# A helical minibinder against a bacterial SnoaL-like protein

The starting design is a 94-residue helical minibinder that lays helix 4 across its target, a bacterial SnoaL-like domain-containing protein, with helices 1 and 3 on either side.

Target: MRFACPISAGRFLESYGAPGLDSPRKNVVRRYIDGFNRLDEAQVKSCLSESMRWTLFGHFQITGKSKQHKQINGLPDCEGPPRITIRHLVEEGETIMAELFCELDRKDGSVMRLAMAEVYIFEDDLIAERRAFATPLVENAFR

Starting binder: MSKAEKYLEEYLDEVEEYAEKTGDKQLKKLVKSVQKLMKEGNLSDEEFQRKFQKIVQKFVDDIDSDEESEDNFFENFAHLMRIIFLVMEYLMSQ

Predicted structure:
């Protein structure tokens, strides 16, 4: 009986490619990204280790804890949440690599599109490090 | 003026207006520094990126250490992320 099976018990019984069977860490990444898409600060912070370190390569590194995710993106007056799509998640030990696609609305009705790759290093089931790569997809980026 | 440059300038103006209305000194410094950098002529892309990276890291360091910025940290960071993406788009349109 599928509806009577607890989530943890169902995962023991669903081994190959079954719907709903993902690693705990992949599910943390999904919850993390969903938090950004819904502007849910508490959900985003629930995925993070207290020692969280964030690097956006070529731009900055944050070594402060918890502060970086109190409130999600955008101007109050104009642009709304991102739309981040997870393309792939790949897990090796305590590392998850994510291929992401992101859309950001502009005031004129056009959309900024970005390809992103992020590497998450876990401590237990919390993200302790985020290594981010991002590039806008301009007219000639992949021609 | 390219579309990418227009988008960046318009967003910087909007964030500046927001920073002035809310009294957000750190966000205002960020916006002004980027605007000044855009007005510097004859910079190679590498020189622009190096200077921009320094502006960005300083802002991050300042808001991380500033007690008055603590309540606005995530919002300021969201504005920073959008500015970074707009600058990247601007540089790619050159």
């Amino acid at each position: 009986m599928r509806f009577a099976c607890p989530i943890s018990a169902g995962r023991f019984l669903e081994s190959y490619g079954a719907p709903g069977l993902d690693s705990p860490r992949k599910n943390v990444v999904r919850r993390y990204i969903d938090g950004f898409n819904r502007l849910d600060e508490a959900q985003v912070k629930s995925c993070l280790s207290e020692s969280m370190r964030w690097t956006l390569f070529g731009h900055f590194q944050i070594t402060g804890k918890s502060k970086q995710h109190k409130q999600i993106n955008g101007l109050p007056d104009c642009e709304g949440p991102p739309r981040i799509t997870i393309r792939h998640l790949v897990e090796e030990g305590e590392t998850i690599m994510a291929e992401l696609f992101c859309e950001l609305d502009r005031k004129d009705g056009s959309v900024m599109r970005l390809a992103m790759a992020e590497v998450y290093i876990f401590e237990d089931d919390l993200i302790a490090e985020r290594r981010a790569f991002a590039t806008p997809l301009v007219e000639n980026a992949f021609r | 003026m390219s579309k990418a440059e227009k988008y960046l300038e318009e967003y910087l103006d909007e964030v500046e207006e927001y920073a002035e209305k809310t009294g957000d000194k750190q966000l205002k410094k960020l916006v002004k520094s980027v605007q000044k950098l855009m007005k510097e002529g004859n910079l190679s892309d590498e020189e622009f990126q190096r200077k921009f990276q320094k502006i960005v890291q300083k802002f991050v360091d300042d808001i991380d250490s500033d007690e008055e910025s603590e309540d606005n940290f995530f919002e300021n960071f969201a504005h920073l992320m959008r500015i970074i993406f707009l600058v990247m788009e601007y540089l790619m349109s050159q």

Helices 3 and 4 cover a largely hydrophobic strand surface formed by target Trp54, Leu56, Phe60 and Ile62. Helix 4 continues over target Met112 and Pro136, while helix 1 meets the charged target stretch from Arg106 to Asp108. All structures and binding outcomes here are computed, not measured. Substitutions always refer to the binder, and the contact partners named are the target's.

## Helix 4 and its helix 1 flank

The first mutant is Tyr18Asn + Phe77Met. Tyr18 has no stable target contact, while Phe77 rests on target Trp54, Phe60 and Ile62. The pair is predicted to make binding stronger, and this mutant becomes the current lead. Met77 keeps Trp54 and Phe60 but leaves Ile62, and Asn18 stays off the target. Flexible methionine may fit the aromatic surface more easily, though neither substitution is tested alone.

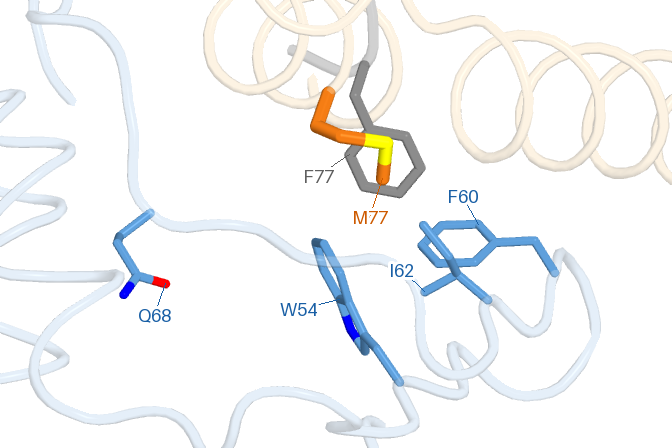
Phe77Met beside target Trp54, Phe60 and Ile62, with the old side chain gray, the new one orange and target residues blue. Dashes in these pictures mark polar contacts in a single prediction; a bond that most other predictions lack is treated as absent in the text.

In Phe52Tyr + Glu89Gln, Phe52 of helix 3 only grazes target His59, whereas Glu89 forms a salt bridge with Arg106 and lies against Met112 and Pro136. Next to the current lead, this mutant is predicted to bind worse. Tyr52 gains a hydrogen bond to His59, but Gln89 trades the salt bridge for a hydrogen bond and leaves Met112. Losing the charge pair is a plausible cause.

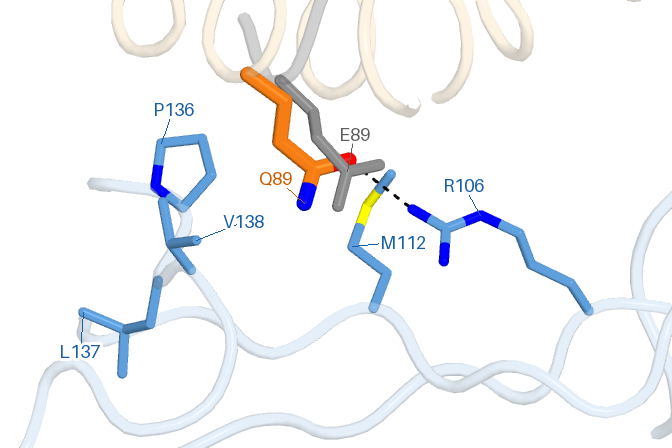
Glu89Gln with target Arg106, Met112 and Pro136.

Met92Gln changes a residue near the end of helix 4 that touches target Pro136 and Val138. The computed call is neutral. Gln92 retains only Val138, suggesting that the Pro136 contact at this edge adds little.

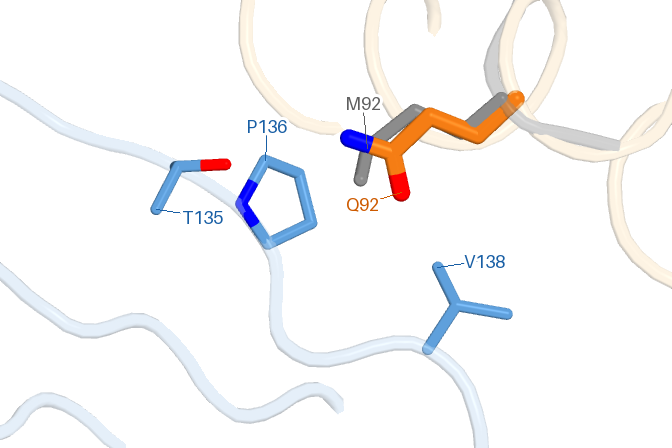
Met92Gln with target Pro136 and Val138.

Next is Tyr7His + Glu47Gln. Tyr7 in helix 1 leans on target Arg106 and Asp108 and hydrogen-bonds to Asp108 and Ser110, while Glu47 in helix 3 has no lasting partner. The pair is predicted to weaken binding. His7 hydrogen-bonds to Arg106 and Asp108 but misses Ser110, and Gln47 makes no contact, so position 7 is the likelier cause.

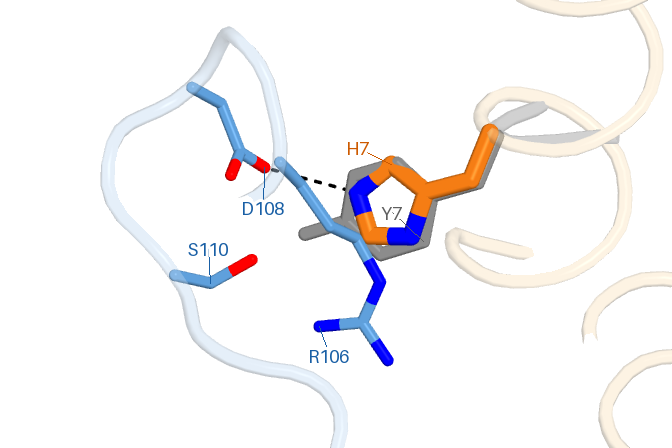
Tyr7His with target Arg106, Asp108 and Ser110.

Phe52Ala + His79Leu replaces the ring that brushes target His59 and a helix 4 histidine lying against target Pro76. In the model, this mutant binds about as well as the current lead. Neither new residue holds a target contact, so both original contacts look dispensable.

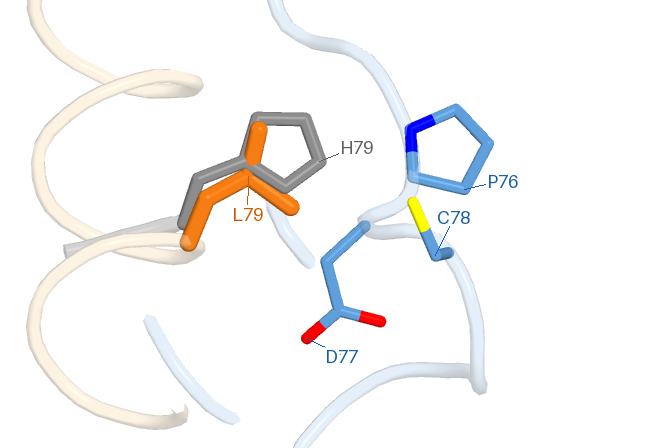
His79Leu near target Pro76, Asp77 and Cys78.

Phe52Arg + Glu89Asp revisits the light touch on target His59 and the salt bridge to target Arg106. The prediction is strongly unfavorable. Arg52 hydrogen-bonds to the Gly58 backbone, and Asp89 keeps the bridge but loses Met112. Charge alone may not suffice at 89, since both replacements there give up Met112. A poorly accommodated Arg52 could also be responsible.

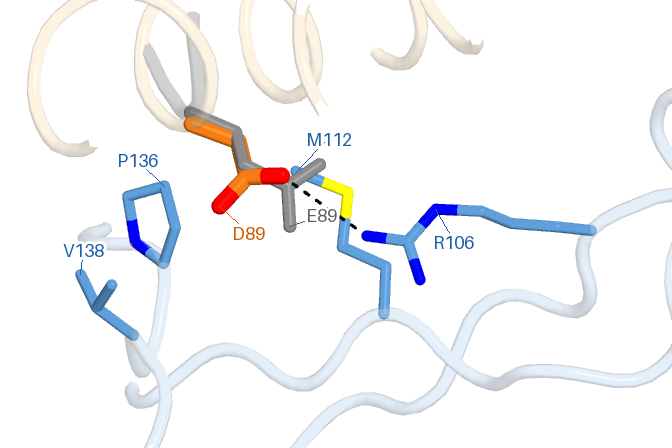
Glu89Asp with target Arg106, Met112 and Pro136.

Tyr7His now appears alone, replacing the ring that contacts target Arg106, Asp108 and Ser110. It makes predicted binding weaker, so Glu47Gln is not needed to explain the earlier drop. Histidine again loses the Ser110 hydrogen bond and the packing against Asp108, probably because it lacks tyrosine's reach.

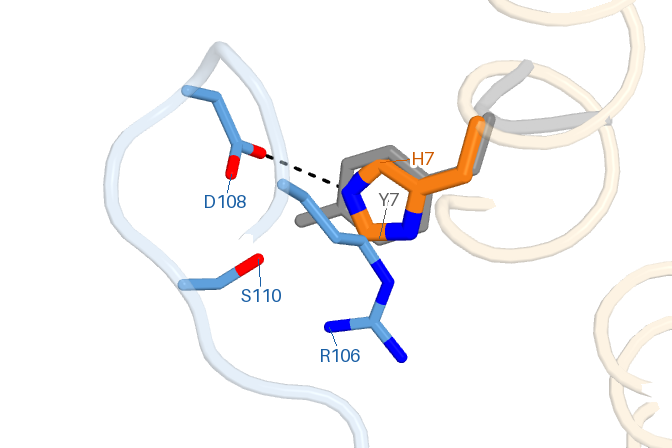
Tyr7His alone, with target Arg106, Asp108 and Ser110.

## Along the face of helix 4

Phe52Leu + Phe74Leu removes two rings. Phe52 skims target His59, and in the current lead Phe74 nestles among target Phe36, Glu41, Val44 and Ile72. This mutant is expected to bind worse. Leu52 has no steady partner, and Leu74 keeps only Glu41 and Ile72. Since an earlier mutant tolerated alanine at 52, the lost hydrophobic contacts at 74 are the better suspect.

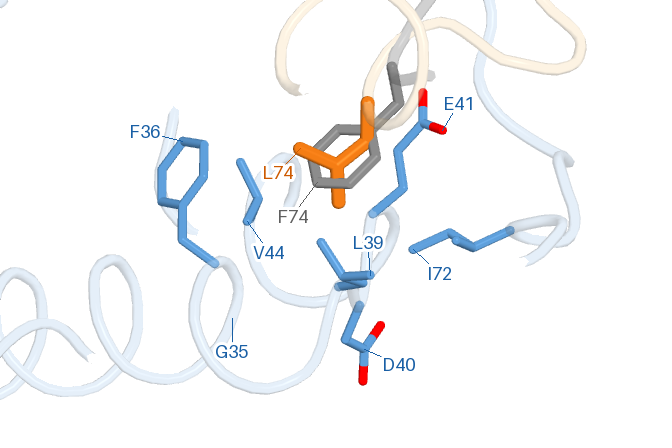
Phe74Leu among target Phe36, Glu41, Val44 and Ile72.

Leu86Tyr alters a residue whose only partner is target Met112. The computed call is favorable, and this mutant becomes the current lead, carrying Asn18 and Met77 with it. Tyr86 keeps Met112, adds packing against Arg106 and hydrogen-bonds to Glu79. A ring tipped with a hydroxyl seems well suited to a spot where hydrophobic surface meets charged residues.

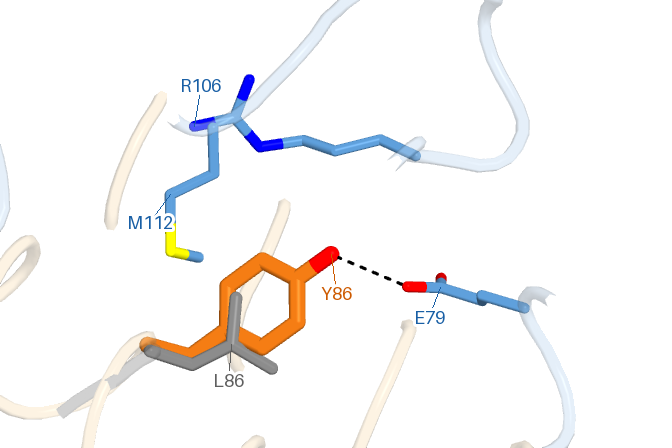
Leu86Tyr with target Glu79, Arg106 and Met112.

Glu75Ile replaces an acid that sits against target Pro76. It is predicted to leave binding about the same. Ile75 touches Leu75 as well as Pro76, but binder Arg82 loses its hydrogen bond to the target Asp105 backbone, which may offset any gain.

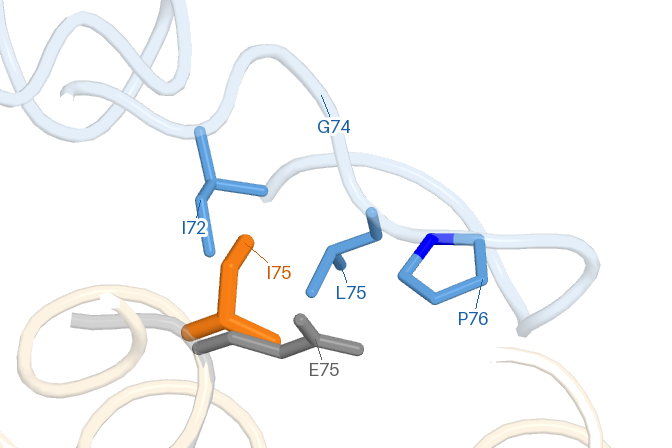
Glu75Ile with target Leu75 and Pro76.

In Asp64Trp + Arg82Asn, Asp64 of helix 3 touches target Ile62. Arg82 forms a salt bridge with target Glu79, hydrogen-bonds to the Gly80 and Asp105 backbones and rests on Leu104. Next to the current lead, the mutant is predicted to bind far worse. Trp64 contacts Ile62 and Ser66, while Asn82 hardly reaches Leu104 and loses the whole polar network. Helix 1 also sheds packing on target Glu79 and Lys107. Losing arginine's length and charge probably dominates, though the bulky tryptophan may contribute.

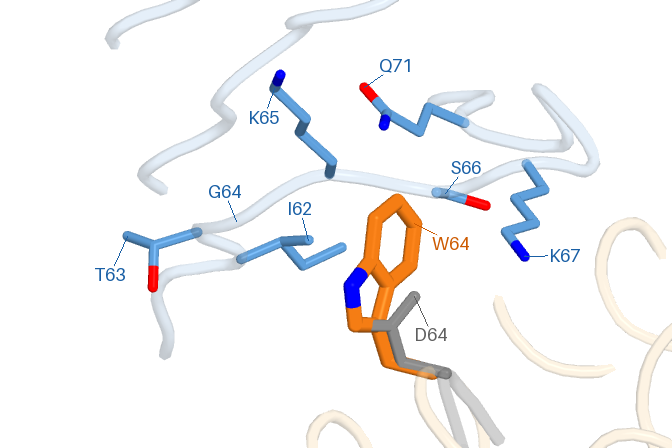
Asp64Trp with target Ile62, Ser66 and Lys67.

Met81Leu changes a central residue lying on target Trp54, Leu56 and Phe60. The modelled effect is neutral. Leu81 gives up Leu56 but still covers both aromatics, which is apparently enough.

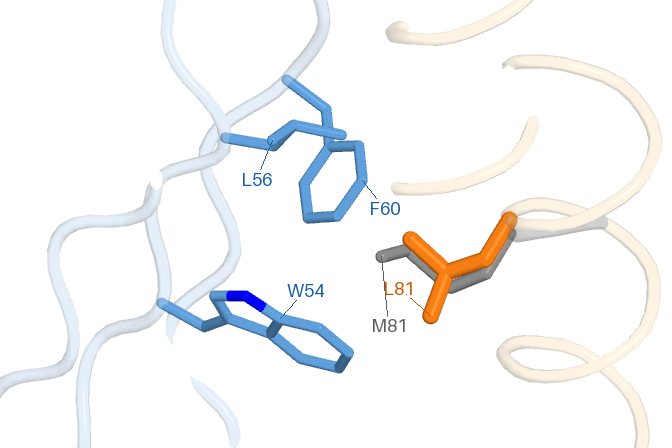
Met81Leu with target Trp54, Leu56 and Phe60.

Phe73Tyr + Tyr86Phe adds one hydroxyl and removes another. Phe73 contacts target Ile62 and His69, and Tyr86 hydrogen-bonds to target Glu79 while lying against Arg106 and Met112. The pair weakens predicted binding. Tyr73 swaps its partners for Lys67, and Phe86 keeps its packing but loses the hydrogen bond. That fits a useful hydroxyl at 86, but the shift at 73 could equally explain the drop.

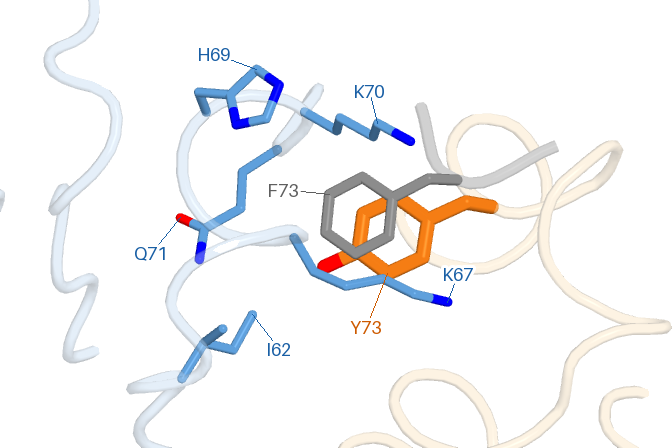
Phe73Tyr with target Ile62, Lys67 and His69.

## The two ends of helix 4

Met92Gln returns, now alongside Tyr86, with the methionine still touching target Pro136 and Val138. The mutant is predicted to bind about as well as the current lead. Gln92 again keeps only Val138, so this end of the helix seems to tolerate a polar side chain.

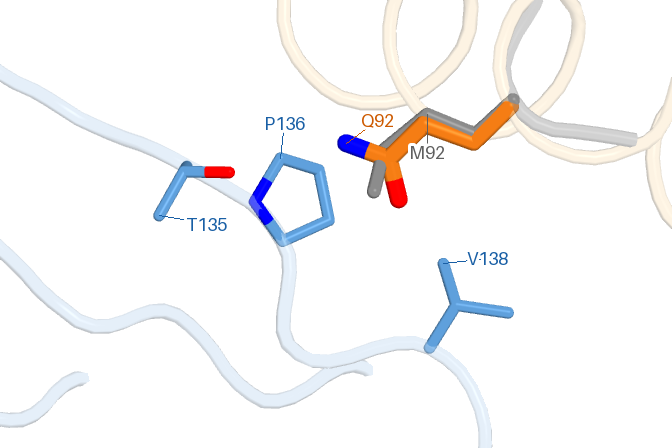
Met92Gln near target Thr135, Pro136 and Val138.

Asn18Asp + Glu70Lys changes two charges. Asn18 is clear of the target, and Glu70, early in helix 4, just brushes target His69. The computed call is neutral. Asp18 makes no contact and Lys70 settles against target Gln68. Neither old residue has a salt bridge with the target to lose, which may explain the tolerance.

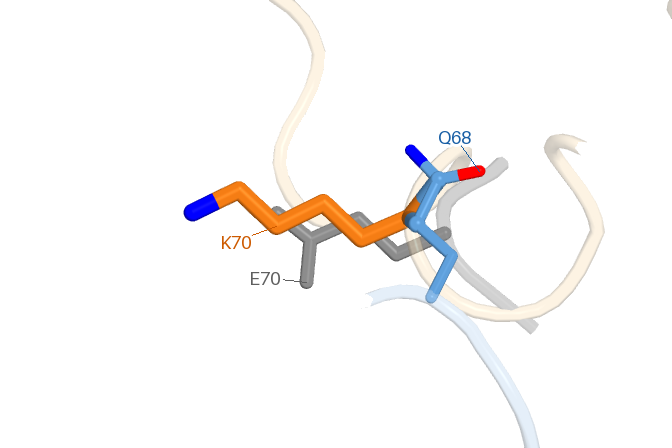
Glu70Lys with target Gln68.

Asp71Trp replaces an acid that touches target Lys70 and forms a salt bridge with it. Predicted binding is essentially no different. Trp71 only skims Lys70, Gln71 and Ile72. The bridge comes and goes in other mutants too, so it is probably worth little.

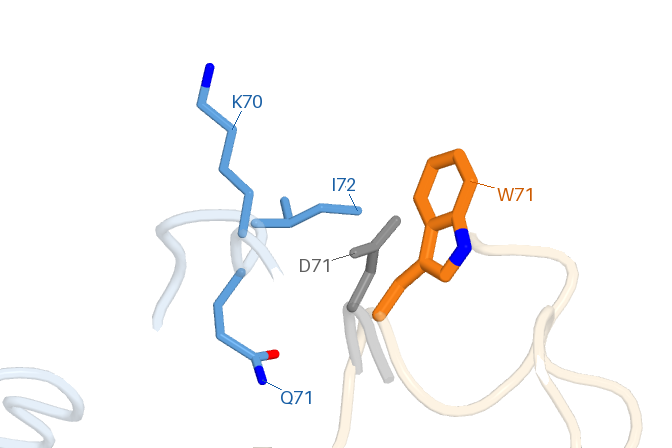
Asp71Trp with target Lys70, Gln71 and Ile72.

## Helix 1 and the strand surface

Tyr7Glu puts an acid in place of the ring that engages target Arg106, Asp108 and Ser110. Next to the current lead, this mutant is expected to bind worse. Glu7 gains a salt bridge with Arg106 but sits near the like-charged Asp108. As with histidine, the Ser110 bond and Asp108 packing disappear. That shared loss is the likely cause, perhaps compounded here by repulsion.

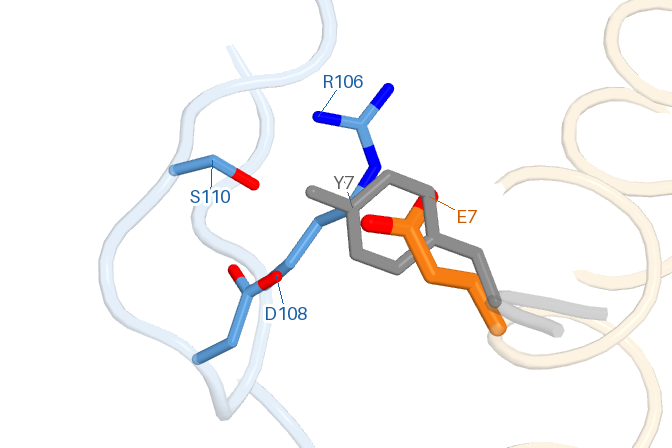
Tyr7Glu with target Arg106, Asp108 and Ser110.

Val60Tyr enlarges a helix 3 residue seated on target Phe60 and Ile62. The prediction is unfavorable. Tyr60 keeps only Ile62, and nearby binder Gln57 loses both its Phe60 contact and its hydrogen bond to the target Gln61 backbone. The ring is probably too large for the helix to sit snugly.

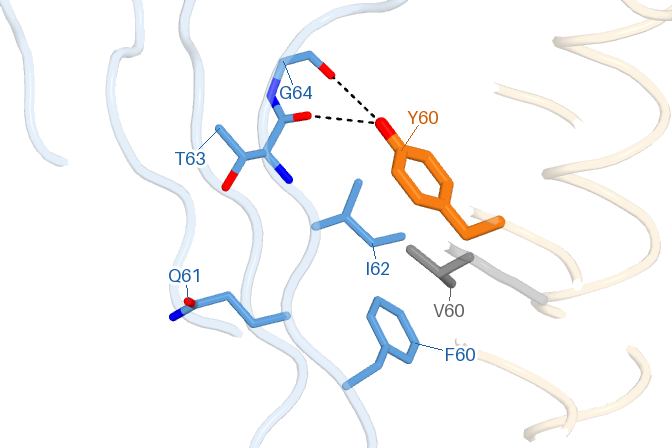
Val60Tyr with target Phe60, Gln61 and Ile62.

Ile84Asn changes a helix 4 residue packed against target Leu56, His59 and Phe60. It is predicted to make binding weaker. Asn84 gains a hydrogen bond to His59 but loses Phe60. That bond probably cannot repay the cost of placing an amide on a hydrophobic patch.

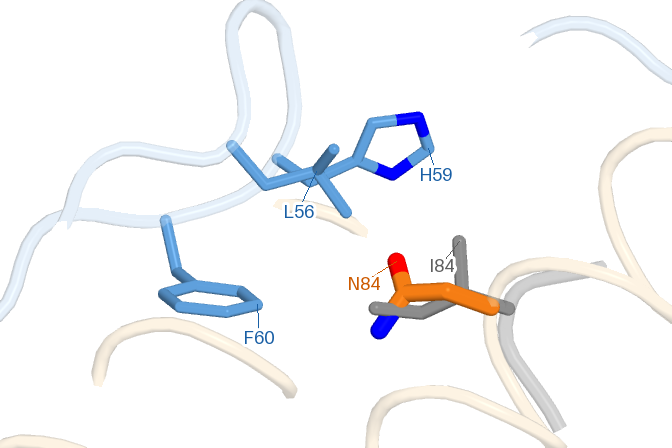
Ile84Asn with target Leu56, His59 and Phe60.

## The whole interface

The best design overall is Tyr18Asn + Phe77Met + Leu86Tyr, which is predicted to bind far better than the start and has a confidently modelled interface.

Final binder: MSKAEKYLEEYLDEVEENAEKTGDKQLKKLVKSVQKLMKEGNLSDEEFQRKFQKIVQKFVDDIDSDEESEDNFFENMAHLMRIIFYVMEYLMSQ

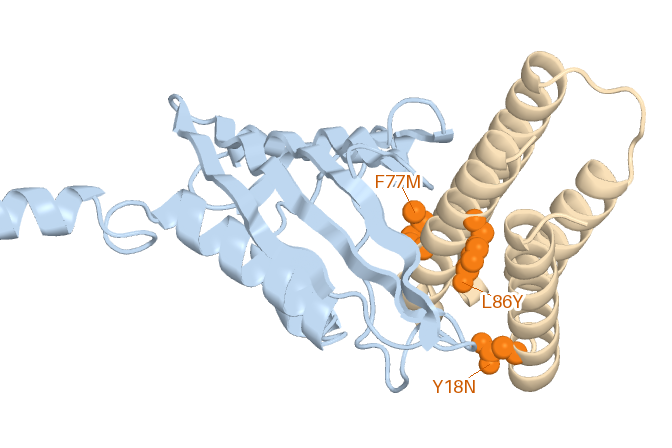
The final complex, with the target pale blue, the binder pale orange and side chains that differ from the start as orange spheres.

The predictions favor hydrophobic cover over target Trp54, Leu56, Phe60 and Ile62: compact valine at binder position 60, methionine at 77, methionine or leucine at 81, and isoleucine at 84. Binder Phe74 appears to suit the patch at target Phe36 and Val44. Phe85 covers target Leu104, Met112 and Leu114, although it is never varied.

Around target Glu79 and Arg106, the predictions favor long side chains that both pack and make polar contacts: binder Tyr7, Arg82, Tyr86 and Glu89. The evidence for Arg82 and Glu89, like that for Phe74 and Met77, comes only from paired substitutions. Binder positions 70, 71, 75, 79 and 92 look more forgiving.

On these predictions, avoid shortening the polar anchors, crowding position 60 or making position 84 polar. A new hydrogen bond or salt bridge tends not to pay here when it costs existing packing.